# Shaping a minibinder for a Sulfobacillus NUDIX protein

The surface our binder covers is a patchwork of strands and loops, where exposed phenylalanines and a methionine lie among charged side chains. It belongs to a NUDIX domain-containing protein from Sulfobacillus, and the sequence here may be a single domain of that protein.

Target sequence: MKPPVAKGTIQCPDLSGRLGTYDAKEVRFRPAAYGLLVRNGQLLMARSRFTGLWDFPGGGVEPFELLPEGMAREFQEETGLNVAVGSLLHVADGFIAMFGHPFHSLRFYYRCQLTDTSSDQLVHDPGEVTELRWWPLDEAPVYAMHSSDRDALNHLQATLS

The binder has 63 residues and meets this surface mainly with its first and third helices.

Starting design: MSSVREEIEILIDALEHHSKVSDEEKEKIEDAKEFLDQGPSEDELREIRKFLRDNFFFPYFFR

Structure prediction before any mutation:
């Protein structure tokens, strides 16, 4: 087996998109799973306090969880809604620095559906999410989304056409 | 304004909206705010960011 190429530094954008230089040996993988929930032609999105961007509910998956399990748990914690996980729409990866620490982000995007059609009120984590909103699909805030989230939305829309 | 300072301010804002912040943690948050007002160096800002990240951001918002 060949030894890996000598490790040095990598360029990572921070949460504001500003590039910084980081020690490659400090990079840690962060797997995360997100849910695209469409109801009556509207997509549920959450606005991040940390970035000011709109993203999909979800978050980091624990080592003891399968991806769908972690997605549903984080989705419920962030929105108060219980979802069944459907098809995998998109996978993206990238480097991102969070408060000076570099991560190799692995993002898994799932279509999902409500498990209960009775009305549950939306509940959000006030520290992390400033707003939850149902967006008409043709009015999704694409210019206020990370590029990987836009790609996932494009894949969703392709499955609906 | 330094990007590190902006990150610290965002962390503090998120923590102040978090409903489970203890009295001890509120004191540490107030200490950080006072340090920001004293015009800390970039190295001091990076130490404050590391402290808040490791003791608050990772445990509360990022496992």
């Amino acid at each position: 087996m060949k030894p890996p190429v000598a490790k040095g530094t990598i360029q990572c954008p921070d949460l504001s998109g500003r590039l910084g230089t980081y020690d490659a040996k400090e990079v840690r993988f962060r797997p995360a799973a997100y849910g695209l929930l469409v109801r009556n032609g509207q997509l549920l999105m959450a606005r991040s306090r940390f970035t000011g961007l709109w993203d999909f509910p979800g978050g980091g998956v624990e080592p003891f969880e399968l991806l769908p399990e972690g997605m549903a748990r984080e989705f419920q914690e962030e929105t108060g809604l219980n979802v069944a996980v459907g098809s995998l729409l998109h996978v993206a990866d990238g480097f991102i620095a969070m408060f000076g620490h570099p991560f190799h982000s692995l993002r898994f995007y799932y279509r999902c559906q409500l498990t209960d059609t009775s009305s549950d009120q939306l509940v959000h984590d006030p520290g992390e999410v400033t707003e939850l909103r149902w967006w008409p699909l043709d009015e999704a805030p694409v210019y206020a989304m990370h590029s990987s989230d836009r790609d996932a939305l494009n894949h969703l829309q392709a499955t609906l056409s | 304004m330094s990007s590190v300072r902006e990150e610290i301010e965002i962390l503090i804002d998120a923590l102040e909206h978090h409903s489970k912040v203890s009295d001890e943690e509120k004191e540490k948050i107030e200490d950080a705010k006072e340090f920001l007002d004293q015009g800390p160096s970039e190295d001091e800002l990076r130490e404050i960011r590391k402290f808040l990240r490791d003791n608050f951001f990772f445990p509360y918002f990022f496992r």

All the structures and binding outcomes here are computed, and none is measured. Each variant makes one swap in the current lead, initially the starting design, and is compared with that lead.

## D13H

In the binder's first helix, D13 forms a salt bridge with the target's R49. Can histidine take its place?

The modelled interaction gets weaker, so D13 stays. H13 hydrogen-bonds to the target's R49 and lies against it, while the binder's H17 loses contact with that arginine. A mostly neutral ring probably cannot replace the attraction between opposite charges.

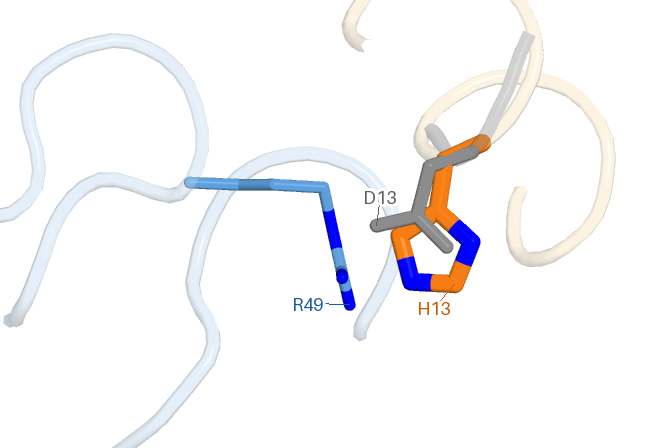
D13H beside the target's R49, with the old side chain gray, the new one orange and the target's residues blue, as in all the close-ups. In every panel, a dashed line is a polar contact in that particular model; the text goes by what most predictions agree on, which may be fewer bonds.

## F62M

Just past the binder's third helix, F62 rests against the target's R30, M98 and F103. What happens when its ring becomes a flexible methionine?

Computed binding goes up, and this variant becomes the current lead. M62 touches the same residues, so the contacts alone do not explain the gain. A nonpolar chain may simply settle among them more easily than a rigid ring.

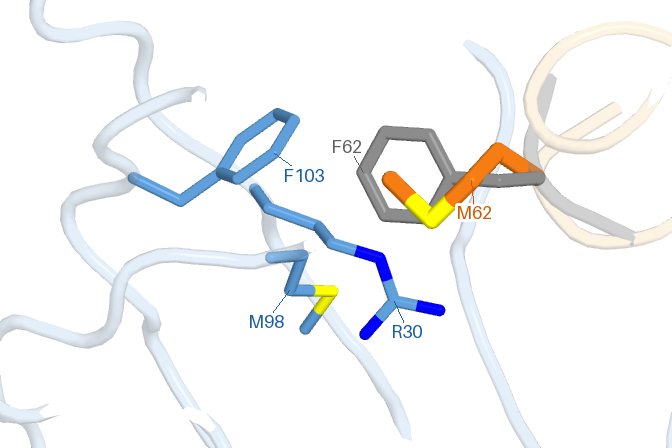
F62M with the target's R30, M98 and F103.

## R49L

The binder has its own R49, in the third helix, which lies against the target's F99 and hydrogen-bonds to its backbone. Would leucine suit this aromatic neighbor?

The variant underperforms in silico by a wide margin and is dropped. L49 still touches F99, but its side chain cannot donate a hydrogen bond. That bond to the target's backbone appears to be much of the arginine's value.

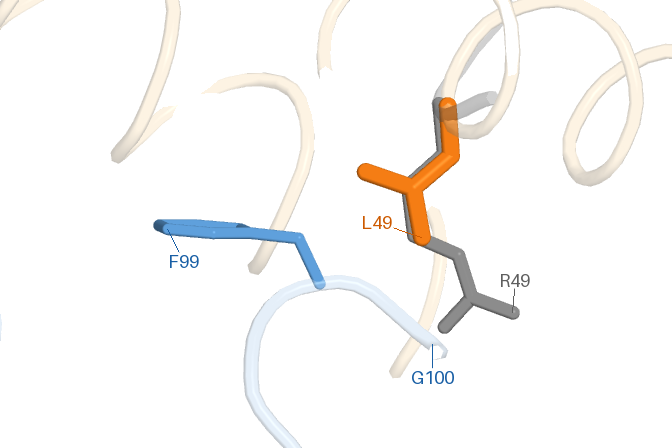
The binder's R49L swap with the target's F99 and G100.

## H17Y

At the end of the binder's first helix, H17 leans on the target's R49 and P126. What does the larger ring of tyrosine do here?

Computed binding is about the same, and the lead keeps H17. Y17 meets the same partners, which suggests that either ring supplies enough surface.

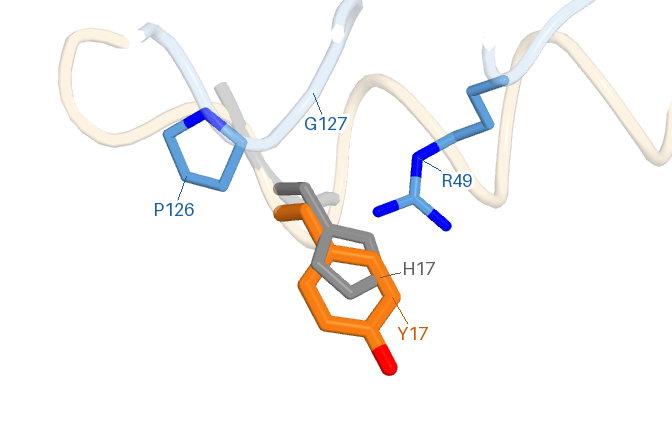
H17Y with the target's R49, P126 and G127.

## S19F

In the loop after that helix, the binder's S19 hydrogen-bonds to the target's D125. How does a bulky phenylalanine compare?

The two are level by the score, so serine remains. F19 lies against the target's D125 and P126, and the binder's H18 picks up a hydrogen bond to D125. These contacts may offset the lost bond, or that bond may matter little.

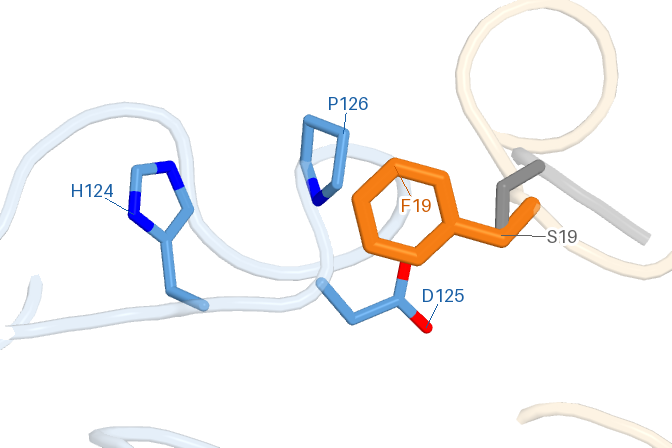
S19F with the target's H124, D125 and P126.

## S19G

Glycine removes the side chain from the same serine, the binder's link to the target's D125. Does the interface notice?

The modelled interaction hardly changes, and the lead is unaltered. G19 makes no lasting contact with the target, so the serine's hydrogen bond seems dispensable.

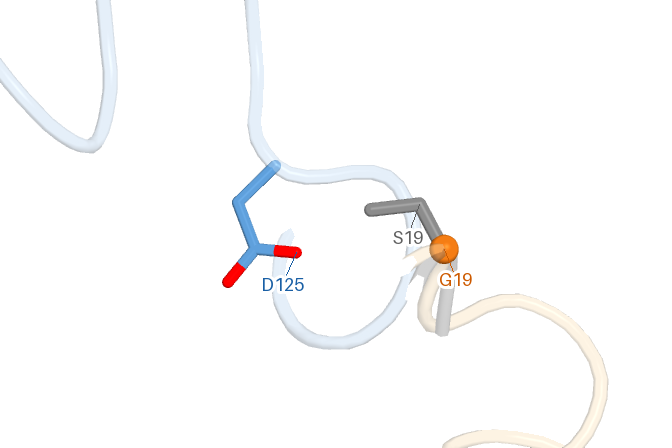
S19G with the target's D125.

## E6Q

Early in the first helix, the binder's E6 forms a salt bridge with the target's R18. What follows when glutamine keeps the shape but removes the charge?

By the model, the variant is about as likely to bind, and E6 is retained. Q6 has no consistent partner on the target. This salt bridge evidently contributes little, perhaps because water competes well for both charges.

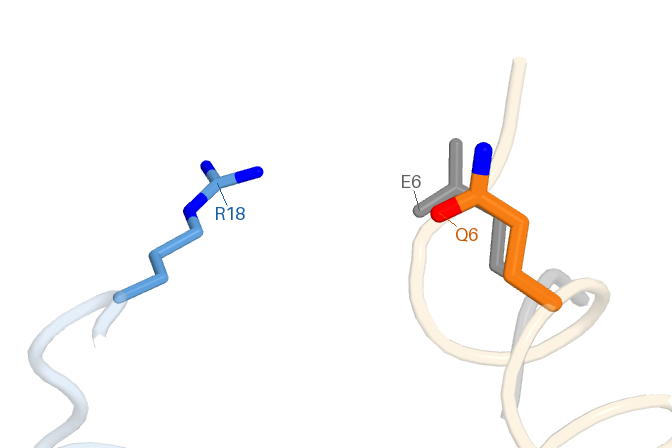
E6Q with the target's R18.

## H18S

The binder's loop residue H18 only grazes the target's D125 and G127. How does a small serine fare there?

It outperforms the current lead in silico and replaces it, so S18 is carried forward with M62. S18 hydrogen-bonds to D125, while the binder's S19 gives up a hydrogen bond to that residue. The binder's K20 now touches D125 and forms a salt bridge with the target's E128. The smaller side chain probably lets the loop sit better against this acidic stretch, though we cannot divide the gain among the new contacts.

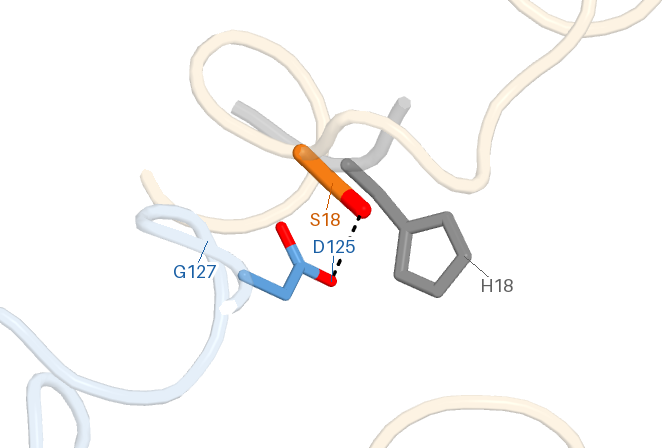
H18S with the target's D125 and G127.

## Y60K

In the binder's third helix, Y60 just brushes the target's E128. What does a positive lysine make of that nearby acid?

Computed binding holds roughly steady, and Y60 stays. K60 also only skims E128. Opposite charges probably need a closer approach than this to help.

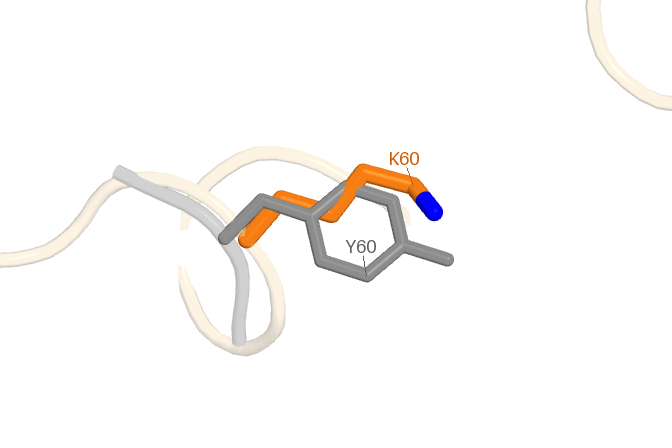
Y60K, with no target residue close enough to be drawn.

## F61K

Next door, the binder's F61 sits against the target's F50, G127 and E128. With both a ring and an acid at hand, how does lysine do?

The variant is inferior by the score and is set aside. K61 makes only glancing contact with the target's E74 and E128. The binder's F57 leaves M98 and F99 for E128, and its K20 loses the salt bridge. New contacts, from the binder's H17 to P126 and from its P59 backbone to R30, do not compensate. The ring at 61 seems to help hold the surrounding interface in place.

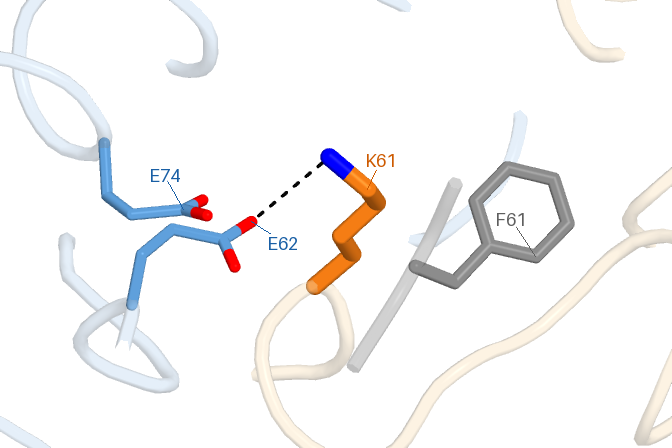
F61K with the target's E62 and E74, showing the old binder laid onto the new pose.

## I8V

The binder's I8, in the first helix, has no regular contact with the target. Does shortening it to valine matter?

The variant performs about equally in silico, and the lead keeps I8. V8 also stays clear of the target, and the helix presumably tolerates losing one carbon.

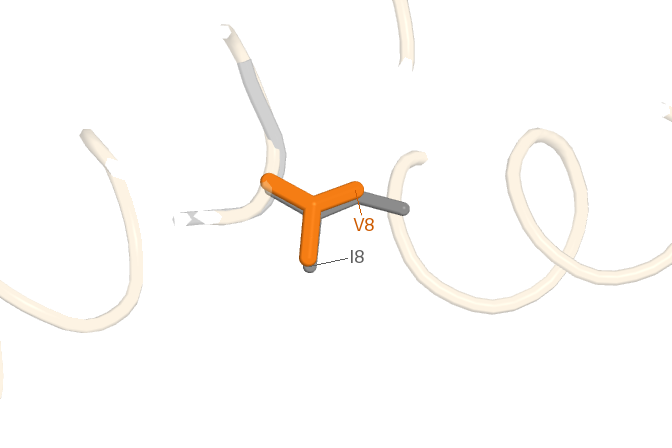
I8V, with no target residue close enough to be drawn.

## S19V

In the current lead, the binder's S19 hydrogen-bonds to the target's D125 through its own backbone. What does a branched valine change?

The modelled interaction is much as before, so S19 remains. V19 keeps the backbone bond and also rests against D125. Since phenylalanine and glycine were tolerated too, the side chain here appears to matter little.

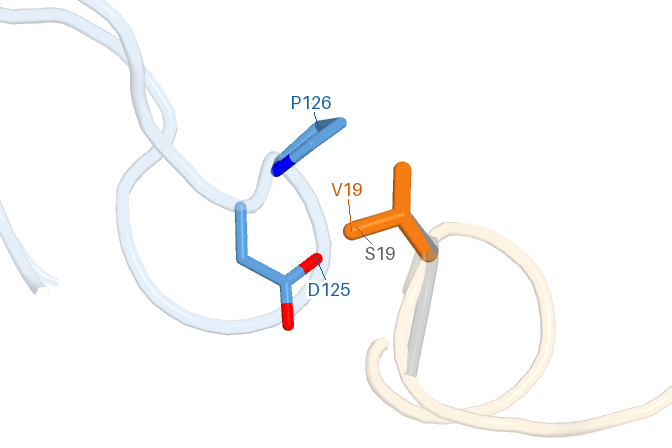
S19V with the target's D125 and P126.

## F57M

From the third helix, the binder's F57 reaches the target's F50, M98 and F99. Is methionine a good substitute in this nonpolar cluster?

Computed binding goes down, and F57 is kept. M57 touches F50 and F99 but loses M98. A broad ring probably spans this site better than a narrow chain, so the swap that helps at position 62 does not transfer here.

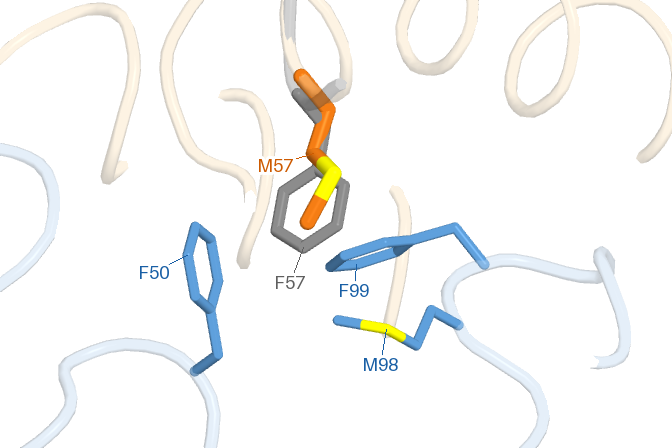
F57M with the target's F50, M98 and F99.

## F61I

Back at the binder's F61, the partners are the target's F50, G127 and E128. How does isoleucine, nonpolar but not aromatic, compare?

By the model, this variant is less likely to bind, and the lead stands. I61 retains F50 and E128 but loses G127, while the binder's H17 gains contact with P126. Taken with the lysine result, this suggests that the site favors the size and flat face of a ring.

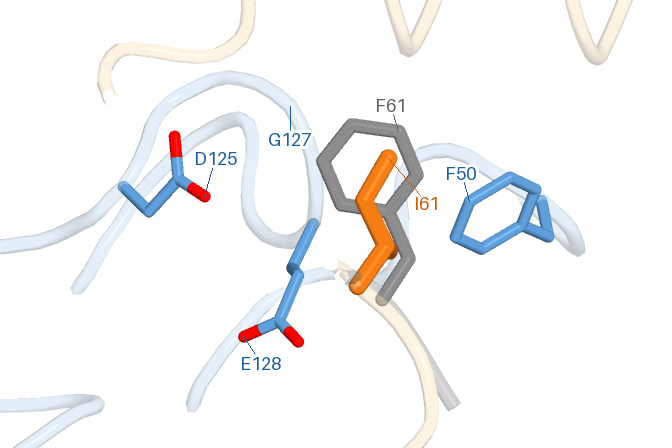
F61I with the target's F50, D125, G127 and E128.

## E7R

The binder's E7, in the first helix, touches the target's F99 and sits near the like charge of its D14. What comes of reversing the charge with arginine?

The modelled interaction weakens, so E7 stays. R7 keeps contact with F99 and hydrogen-bonds to the backbone of the target's F50, but forms no salt bridge with D14. The binder's L11 and A14 also gain contacts, with F50 and G127 respectively. These changes look favorable and leave the loss unexplained.

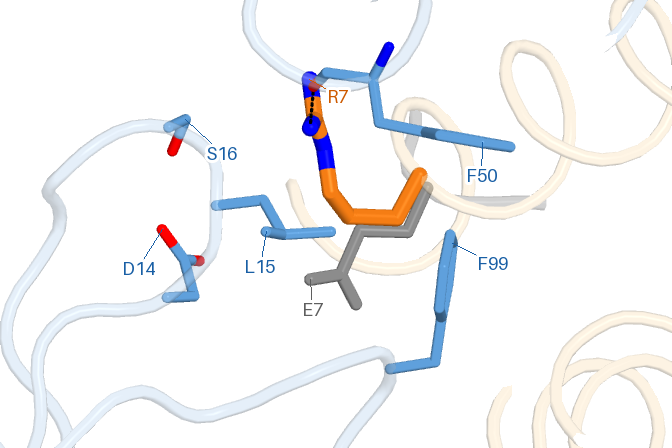
E7R with the target's D14, L15, S16, F50 and F99.

## M62L

The binder's M62 nestles against the target's R30, M98 and F103. What does branched leucine do in that space?

Computed binding scarcely moves, and methionine is retained. L62 keeps the same partners. The site seems to accept either aliphatic chain, so methionine's advantage over phenylalanine is unlikely to depend on its sulfur.

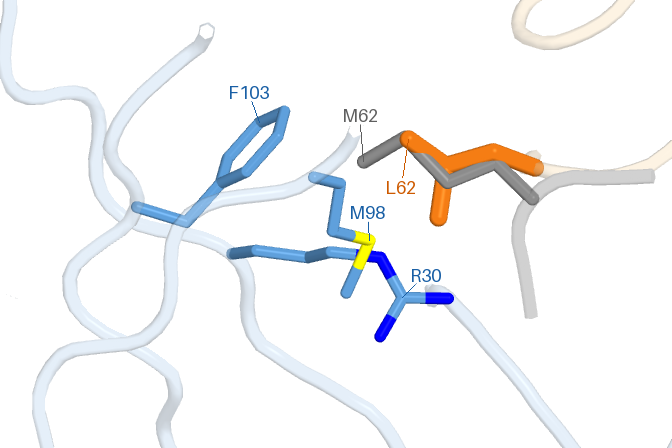
M62L with the target's R30, M98 and F103.

## F58N

In the third helix, the binder's F58 lies against the target's H101 and F103. Can a small, polar asparagine serve beside these rings?

The variant is far inferior by the score and is discarded. N58 has no stable hold on the target, and the binder shifts position. Its R49 loses the hydrogen bond to F99, its F61 leaves F50, and its K20 loses the salt bridge with E128. The binder's R53 gains a hydrogen bond to H101 and its P59 reaches R30 and F103, but these fall well short. F58 probably anchors the helix and so positions the other contacts.

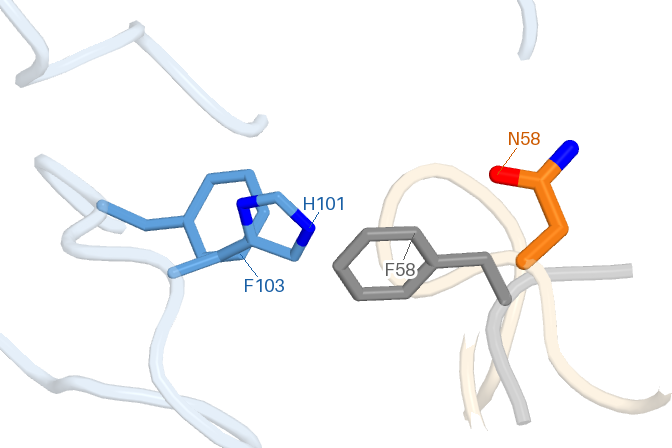
F58N with the target's H101 and F103.

## The resulting design

The best design overall carries F62M and H18S. It far outperforms the starting design in silico, and its interface is predicted with confidence.

Final design: MSSVREEIEILIDALEHSSKVSDEEKEKIEDAKEFLDQGPSEDELREIRKFLRDNFFFPYFMR

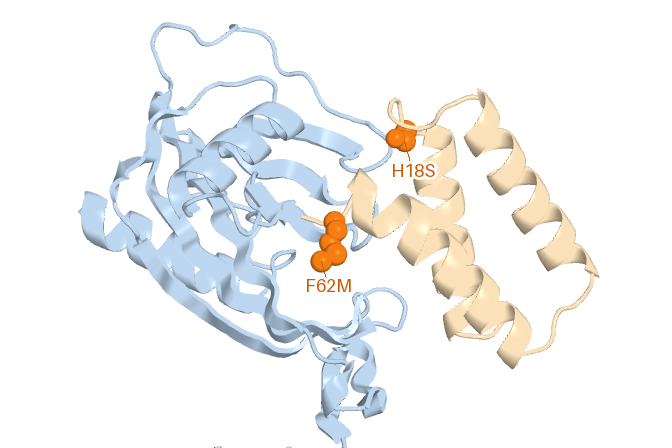
The whole final complex, with the target pale blue, the binder pale orange and the side chains that differ from the start as orange spheres.

## What this target wants from a binder

The predictions favor phenylalanines at binder positions 57, 58 and 61, covering the target's F50, M98, F99, H101 and F103. At position 62 they favor methionine or leucine. The binder's I10, L11 and A14 add nonpolar contact with the target's F50 and F99, though they were not varied.

Among polar groups, the predictions favor an arginine at binder position 49 to hydrogen-bond to the backbone of the target's F99, as the untested R53 also does. They prefer aspartate at 13, facing the target's R49, and serine at 18, which bonds to the target's D125 while the binder's K20 pairs with E128. Binder positions 6, 8, 17, 19 and 60 tolerate the swaps tried.

The predictions argue most strongly against losing the binder's ring at 58 or its hydrogen bond at 49. They also disfavor the non-aromatic replacements tried at 57 and 61, histidine at 13, and arginine at 7, however inviting that charge reversal looks.